Designing a minibinder against a bacterial cupin

The target is a cupin from an Acidimicrobiaceae bacterium, possibly one domain of the full protein: MDAVRVLDSGEACPELPIVEQGGSARAVVWPGVGALHRTMHLVRLDGKGKTKSLSHPSDAVYHLCEGSATAADPDSGESFAIGVGAMLHIDAGTTYRIEAGIDGALLVGGPCPPDPAMYEHLED

The starting binder has 66 residues: SIYDELDIYVEEEIEDGEKVRTVTFTFPMPNKDGDLLLVTVIFKFRSKDGKPVGEPEIRVEMRRIN

The site on the target combines a largely hydrophobic strand surface, including Val28, Val29, Met40, Leu42, Cys65 and Val108, with the N-terminal segment and the loop from Val33 to Arg38. All structures and binding outcomes here are computed, not measured. Each step mutates the current lead, the best binder so far, and is compared with it.

Q: What does M29N/P30I/K32E do? On the binder's second strand, Met29 rests on target Gly34 and Ala35, and Pro30 grazes Gly34 and Leu36. Binder Lys32, in a loop, has no steady contact.

A: It is predicted to improve binding and becomes the current lead. Asn29 hydrogen-bonds to the backbone of target Leu36, His37 and Arg38. Ile30 packs on Leu36 and forms a backbone hydrogen bond with it, while Glu32 only brushes it. The new bonds plausibly explain the gain, though no mutation is isolated.

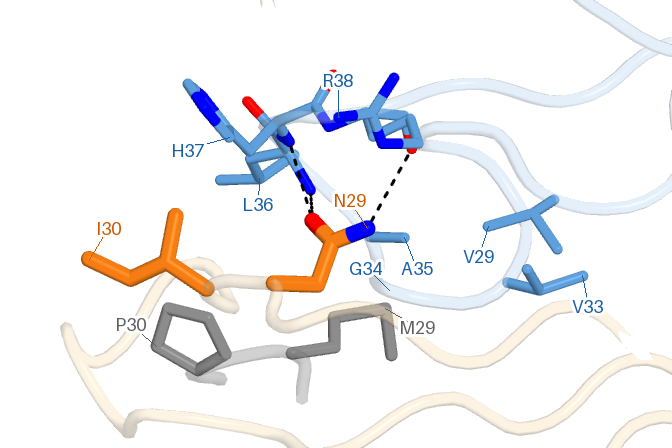
M29N and P30I beside the target's Val33 to Arg38 loop, with old side chains gray, new ones orange and target residues blue. Each close-up shows one of several predicted models, with close polar atoms joined by dashes; a bond that most other predictions lack is treated as absent in the text.

Q: What about Y3F/E57F/R63E? Binder Tyr3 and Glu57 have no steady target contact, and Arg63, on the fourth strand, grazes the target's N-terminus.

A: Predicted binding is essentially unchanged, and the lead stays. Phe3 meets target His37, Glu63 meets Ala3, and Phe57 finds no partner. Packing lost on target Val4, Val6 and Leu7 may offset the additions.

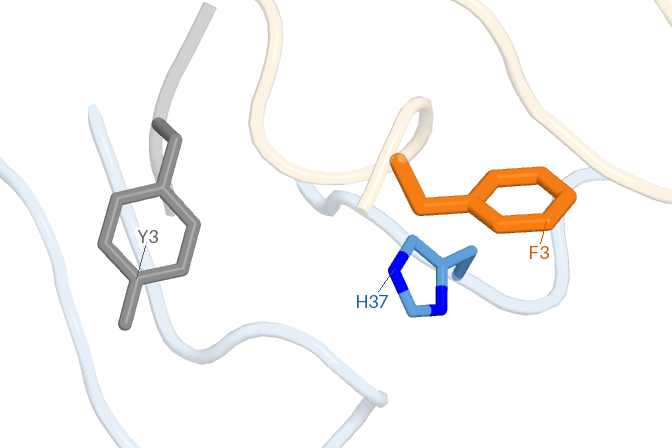
Y3F near target His37, with the old binder laid onto the new pose.

Q: How does F27V/R63H/N66V fare? Binder Phe27 lies against target Val29, Arg38 and Met40. Binder Arg63 skims the target's N-terminus, and Asn66 makes no lasting contact.

A: Predicted binding is greatly reduced, and no reliable complex emerges. The likeliest cause is that valine cannot fill the space of the aromatic ring.

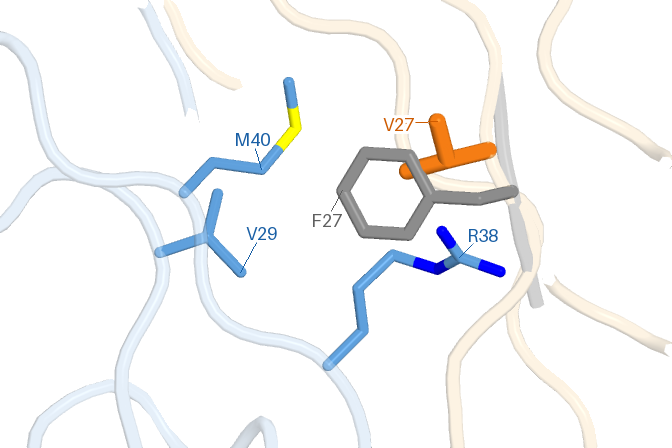
F27V with target Val29, Arg38 and Met40.

Q: What follows from N31Q/P56Y/R64H? The binder's loop residue Pro56 sits on target Leu42 and Arg44. Binder Asn31 grazes target Gly34 and Leu36, and Arg64 the first three target residues.

A: The set is predicted to impair binding severely, leaving the pose uncertain. Tyrosine may be too bulky for the proline's place, but the other mutations could also be responsible.

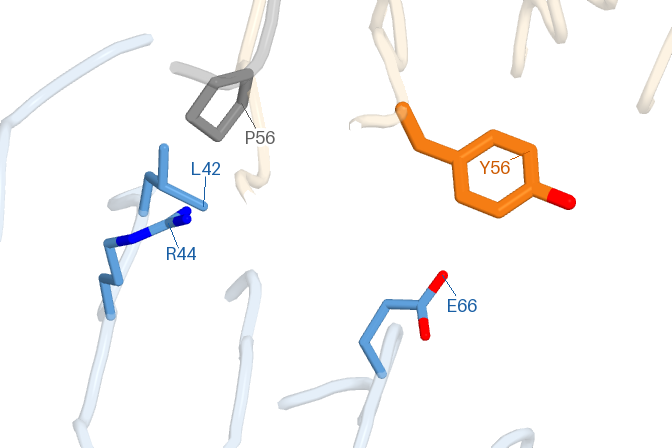
P56Y near target Leu42, Arg44 and Glu66, with the variant laid onto the earlier pose.

Q: And E5Q/N31M/V60I? Binder Val60 packs on target Leu7 and Val29, while binder Glu5 lightly touches target Arg38, and Asn31 the target's Gly34 and Leu36.

A: Predicted binding falls sharply. Gln5 still grazes target Arg38, Met31 packs on Gly34 and Ala35, and Ile60 gains a backbone bond with Leu7. However, binder Asn29 loses its bond to target Leu36 and its packing on Ala35 and His37, suggesting that the new contacts cost a more useful grip.

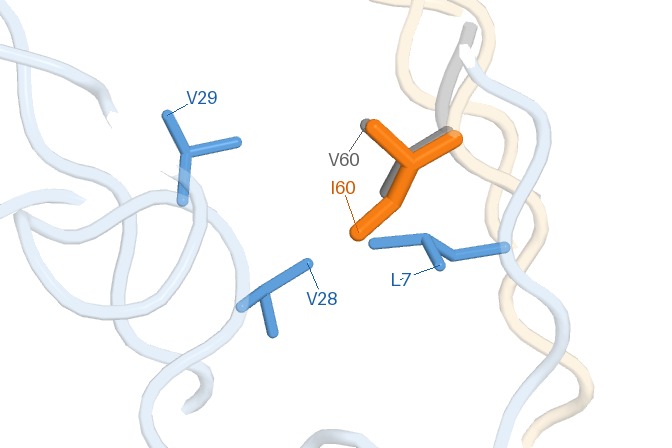
V60I with target Leu7, Val28 and Val29.

Q: What happens with E5Q/F27D/M62Y? Binder Glu5 brushes target Arg38, Phe27 covers target Val29, Arg38 and Met40, and Met62 lies on target Arg5 and Val33.

A: Predicted binding is much reduced, with no dependable pose. Aspartate could in principle pair with target Arg38, but burying its charge against valine and methionine is probably costly.

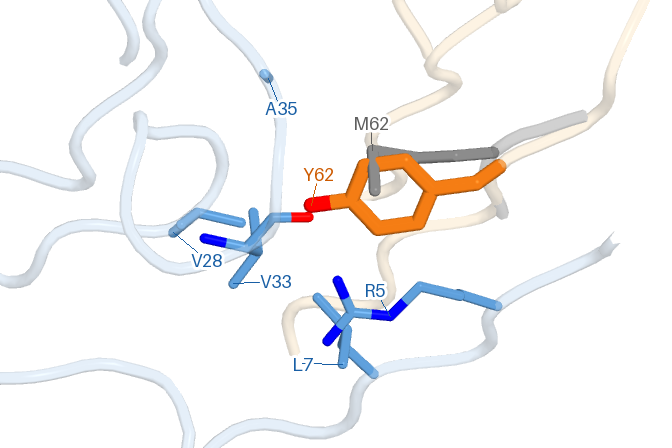
M62Y near target Arg5, Val33 and Ala35, with the variant laid onto the earlier pose.

Q: Where does N29I/L37K/P56S lead? Binder Asn29 bonds to the target's Leu36 to Arg38 backbone, Leu37 of the binder grazes target Gly34, and Pro56 rests on target Leu42 and Arg44.

A: It is predicted to impair binding greatly, and the binder cannot be placed with confidence. Isoleucine's side chain forms no hydrogen bonds, which may leave the target loop without its partner.

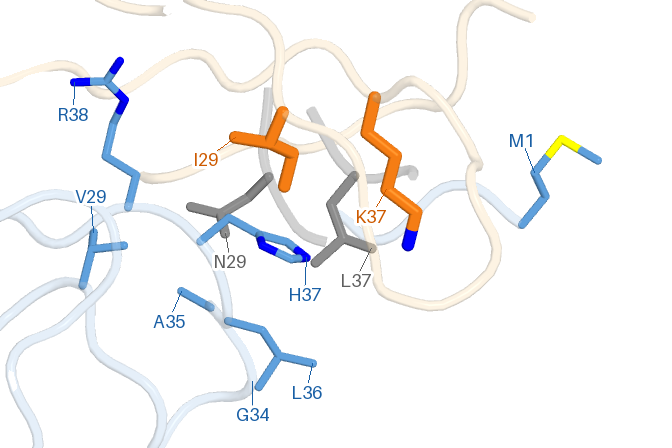
N29I and L37K with target Met1, Val29 and Gly34 to Arg38.

Q: What of the F27Y/R59K/E61Y combination? Binder Phe27 contacts target Val29, Arg38 and Met40, while Arg59 and Glu61 on the fourth strand pack on target Val6 and Val4, respectively.

A: Predicted binding drops steeply, without a credible pose. Tyrosine's extra hydroxyl may not fit the hydrophobic contact, although the two fourth-strand mutations cloud that inference.

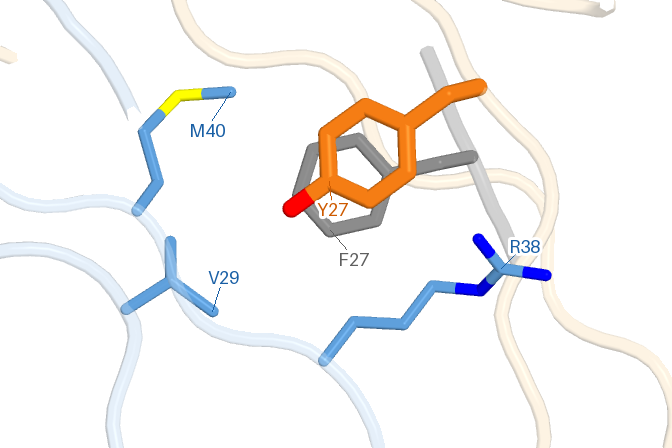
F27Y with target Val29, Arg38 and Met40.

Q: What does I2S/E5D/N29D bring? Binder Ile2 grazes target Arg38 and Cys112, Glu5 also grazes Arg38, and Asn29 bonds to the target loop's backbone.

A: Predicted binding is reduced. Ser2 gains a backbone hydrogen bond to target Arg38, Asp5 loses contact, and Asp29 keeps the asparagine's contacts. Binder Glu61 leaves target Val4. Partly burying a charge at position 29 may be the cost, but the contacts alone do not settle it.

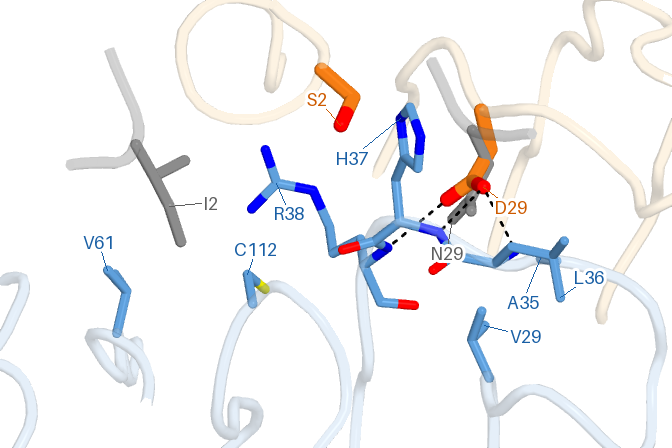
N29D and I2S with target Ala35 to Arg38 and Cys112.

Q: How about K19L/N29Q/E32N? Binder Lys19 just reaches target Glu66, Asn29 bonds to the target's Leu36 to Arg38 backbone, and Glu32 just reaches target Leu36.

A: These mutations are predicted to impair binding strongly. Leu19 has no steady contact, and Asn32 packs on target Leu36. Gln29 still lies on target Ala35 and His37 but makes none of the backbone bonds, probably because its amide reaches one carbon too far. Binder Arg21 also loses its bond to target Cys65.

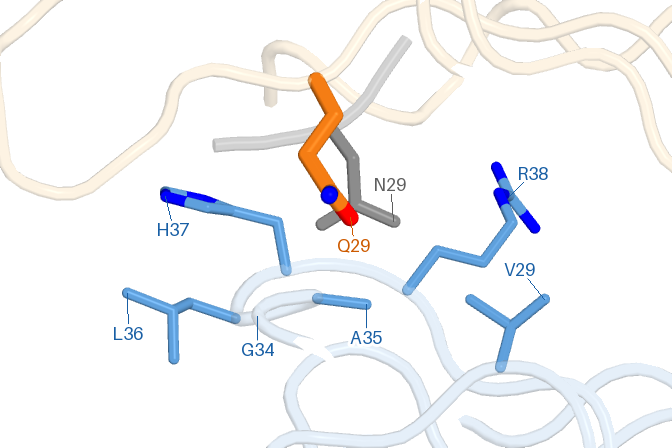
N29Q with target Val29 and Gly34 to Arg38.

Q: What comes of F43L/P56D/M62Q? Binder Phe43, on the third strand, packs on target Val28, Leu42 and Val108. Binder Pro56 touches target Leu42 and Arg44, and Met62 touches target Arg5 and Val33.

A: Predicted binding is far weaker, and no convincing pose remains. Each replacement is smaller or more polar, so lost hydrophobic packing is a reasonable guess.

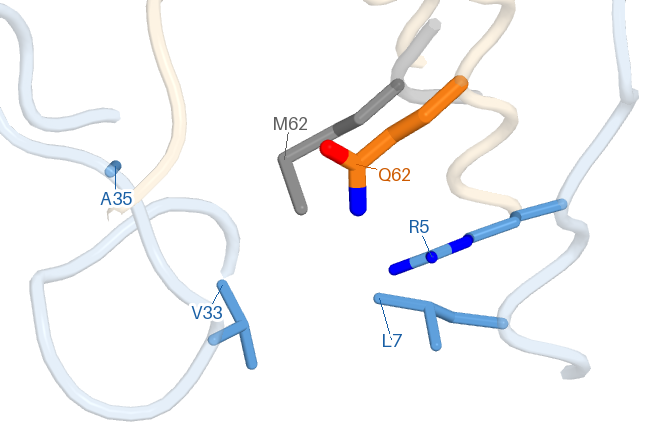
M62Q with target Arg5, Leu7, Val33 and Ala35.

Q: What is the effect of N29D/N31D/R63E? Binder Asn29 bonds to the target loop's backbone, Asn31 skims that loop, and Arg63 skims the target's N-terminus.

A: Predicted binding is heavily reduced. Asp29 keeps its bonds, Asp31 grazes target Leu36, and Glu63 packs on target Val4, but binder Ile30 loses its backbone bond to Leu36. Two nearby carboxylates may unsettle this stretch of the binder.

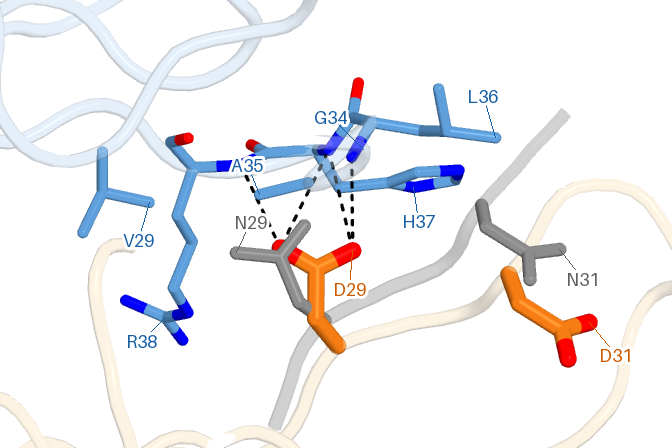
N29D and N31D with target Val29 and Gly34 to Arg38.

Q: How does the binder respond to E5T/I8T/F43K? Its Glu5 brushes target Arg38, its Ile8 lies on target His63 and Met87, and its Phe43 covers target Val28, Leu42 and Val108.

A: A large loss of binding is predicted, with the pose unresolved. Lysine would put a charge among three hydrophobic target side chains, the most obvious suspect.

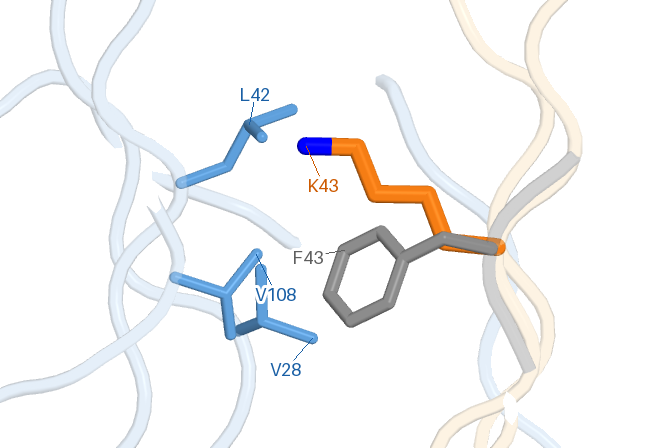
F43K near target Val28, Leu42 and Val108, with the variant laid onto the earlier pose.

Q: What results from V23H/E32K/R63E? Binder Val23, on the second strand, packs on target Cys65. Binder Glu32 grazes target Leu36, and Arg63 the target's N-terminus.

A: Predicted binding is improved, and this becomes the current lead, with the original Lys32 restored. His23 keeps the packing on target Cys65 and bonds to its backbone, while binder Arg21 gives up its bond there. Binder Tyr3, Phe25 and Phe43 gain packing on target Val61, Cys65 and Met40, respectively. Lys32 and Glu63 barely engage, so histidine is the likeliest contributor, though it is not tested alone.

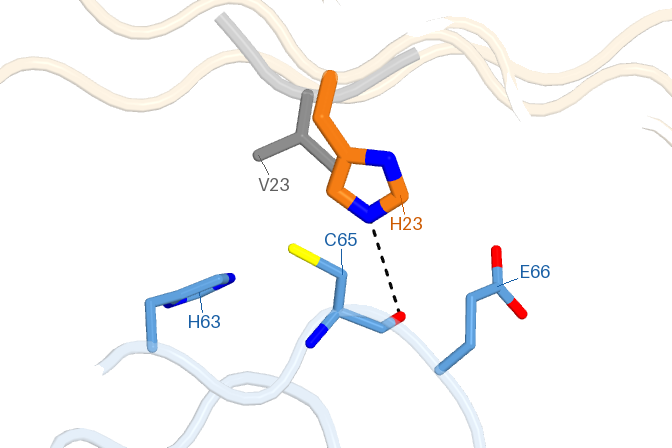
V23H with target His63, Cys65 and Glu66.

Q: What about N31Q/E63I/R64V? Binder Asn31 lightly touches target Gly34 and Leu36, while Glu63 and Arg64 lightly touch the target's N-terminus.

A: Predicted binding is drastically reduced, and no trustworthy pose is found. Such faint contacts do not explain the loss. Both variants carrying N31Q fare this way, but neither isolates it.

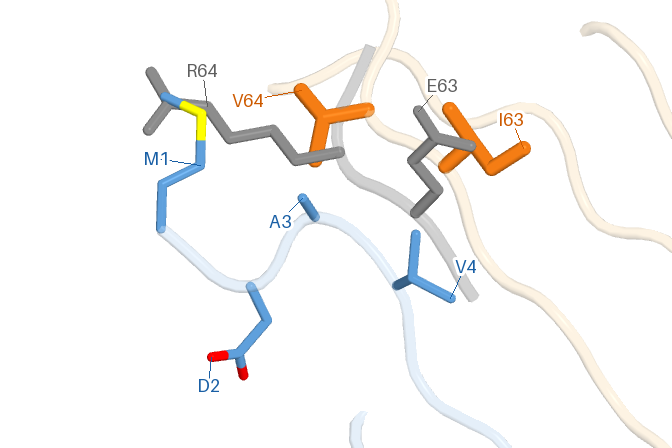
R64V and E63I with target Met1 to Val4.

Q: What happens after H23Y/N31D/P56E? Binder His23 packs on and bonds to target Cys65, Asn31 grazes target Gly34 and Leu36, and Pro56 rests on target Leu42.

A: Predicted binding is about the same, so the lead is kept. Tyr23 preserves both interactions with target Cys65, and Asp31 stays peripheral. Glu56 forms salt bridges with target Arg26 and Arg44 and packs on Leu42 and Leu106, while binder Phe25 leaves target Cys65. Exposed salt bridges often add little, which may apply here.

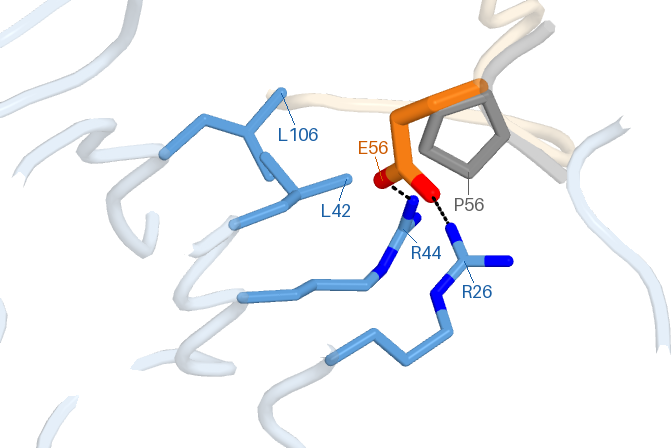
P56E with target Arg26, Leu42, Arg44 and Leu106.

Q: And L6F/N29Q/I58V? Binder Leu6 lies on target Arg38 and Met87, Asn29 bonds to the target loop's backbone, and Ile58 packs on target Ser9, Cys13 and Val28.

A: The trio is predicted to impair binding severely, giving no secure pose. Gln29 may again miss the backbone bonds, and resizing two packed side chains could add to the harm.

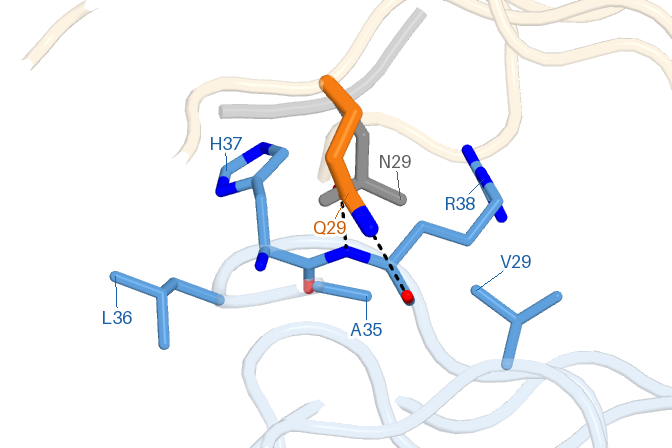
N29Q with target Val29 and Ala35 to Arg38.

Q: What does I2F/N29Y/V60I do? Binder Ile2 makes a backbone bond to target Arg38 and packs on Cys112, Asn29 holds the target loop's backbone, and Val60 sits on target Leu7.

A: Predicted binding is greatly reduced, and the placement is unreliable. Tyrosine is probably too large to reproduce the asparagine's bonds, though all three mutations add bulk.

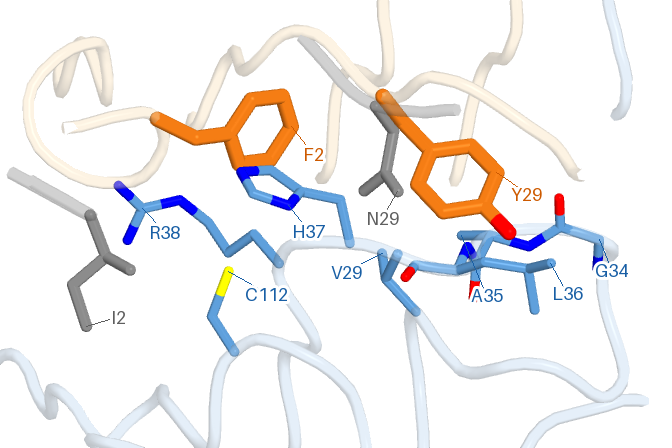
N29Y and I2F near target Gly34 to Arg38 and Cys112, with the variant laid onto the earlier pose.

The best design overall carries V23H/M29N/P30I/R63E. It has a confidently modelled interface and is predicted to bind far better than the start: SIYDELDIYVEEEIEDGEKVRTHTFTFPNINKDGDLLLVTVIFKFRSKDGKPVGEPEIRVEMERIN

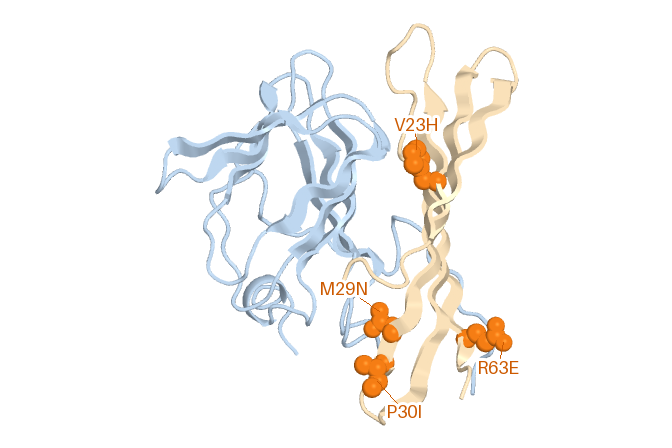
The final complex, with the target pale blue, the binder pale orange and side chains that differ from the start as orange spheres.

What does this target want? The predictions favor a hydrophobic center with backbone hydrogen bonds at its edges. Binder Phe25, Phe27, Phe43 and Phe45 cover the target's strands around Met40, Leu42 and Val108, while the binder's fourth strand, including Ile58, Val60 and Met62, packs along the N-terminal segment and Val28 and Val33. At the target's Leu36 to Arg38 loop, they favor a short, neutral amide at binder position 29, beside Ile30 with its free backbone NH. At target Cys65, they favor a side chain at binder position 23 that both packs and hydrogen-bonds, such as histidine or perhaps tyrosine.

The predictions argue against replacing binder Phe27 or Phe43, and against longer, hydrophobic or charged substitutes for Asn29. Extra salt bridges at the rim bring no evident gain. Because mutations always come in groups, these preferences are inferences from recurring patterns.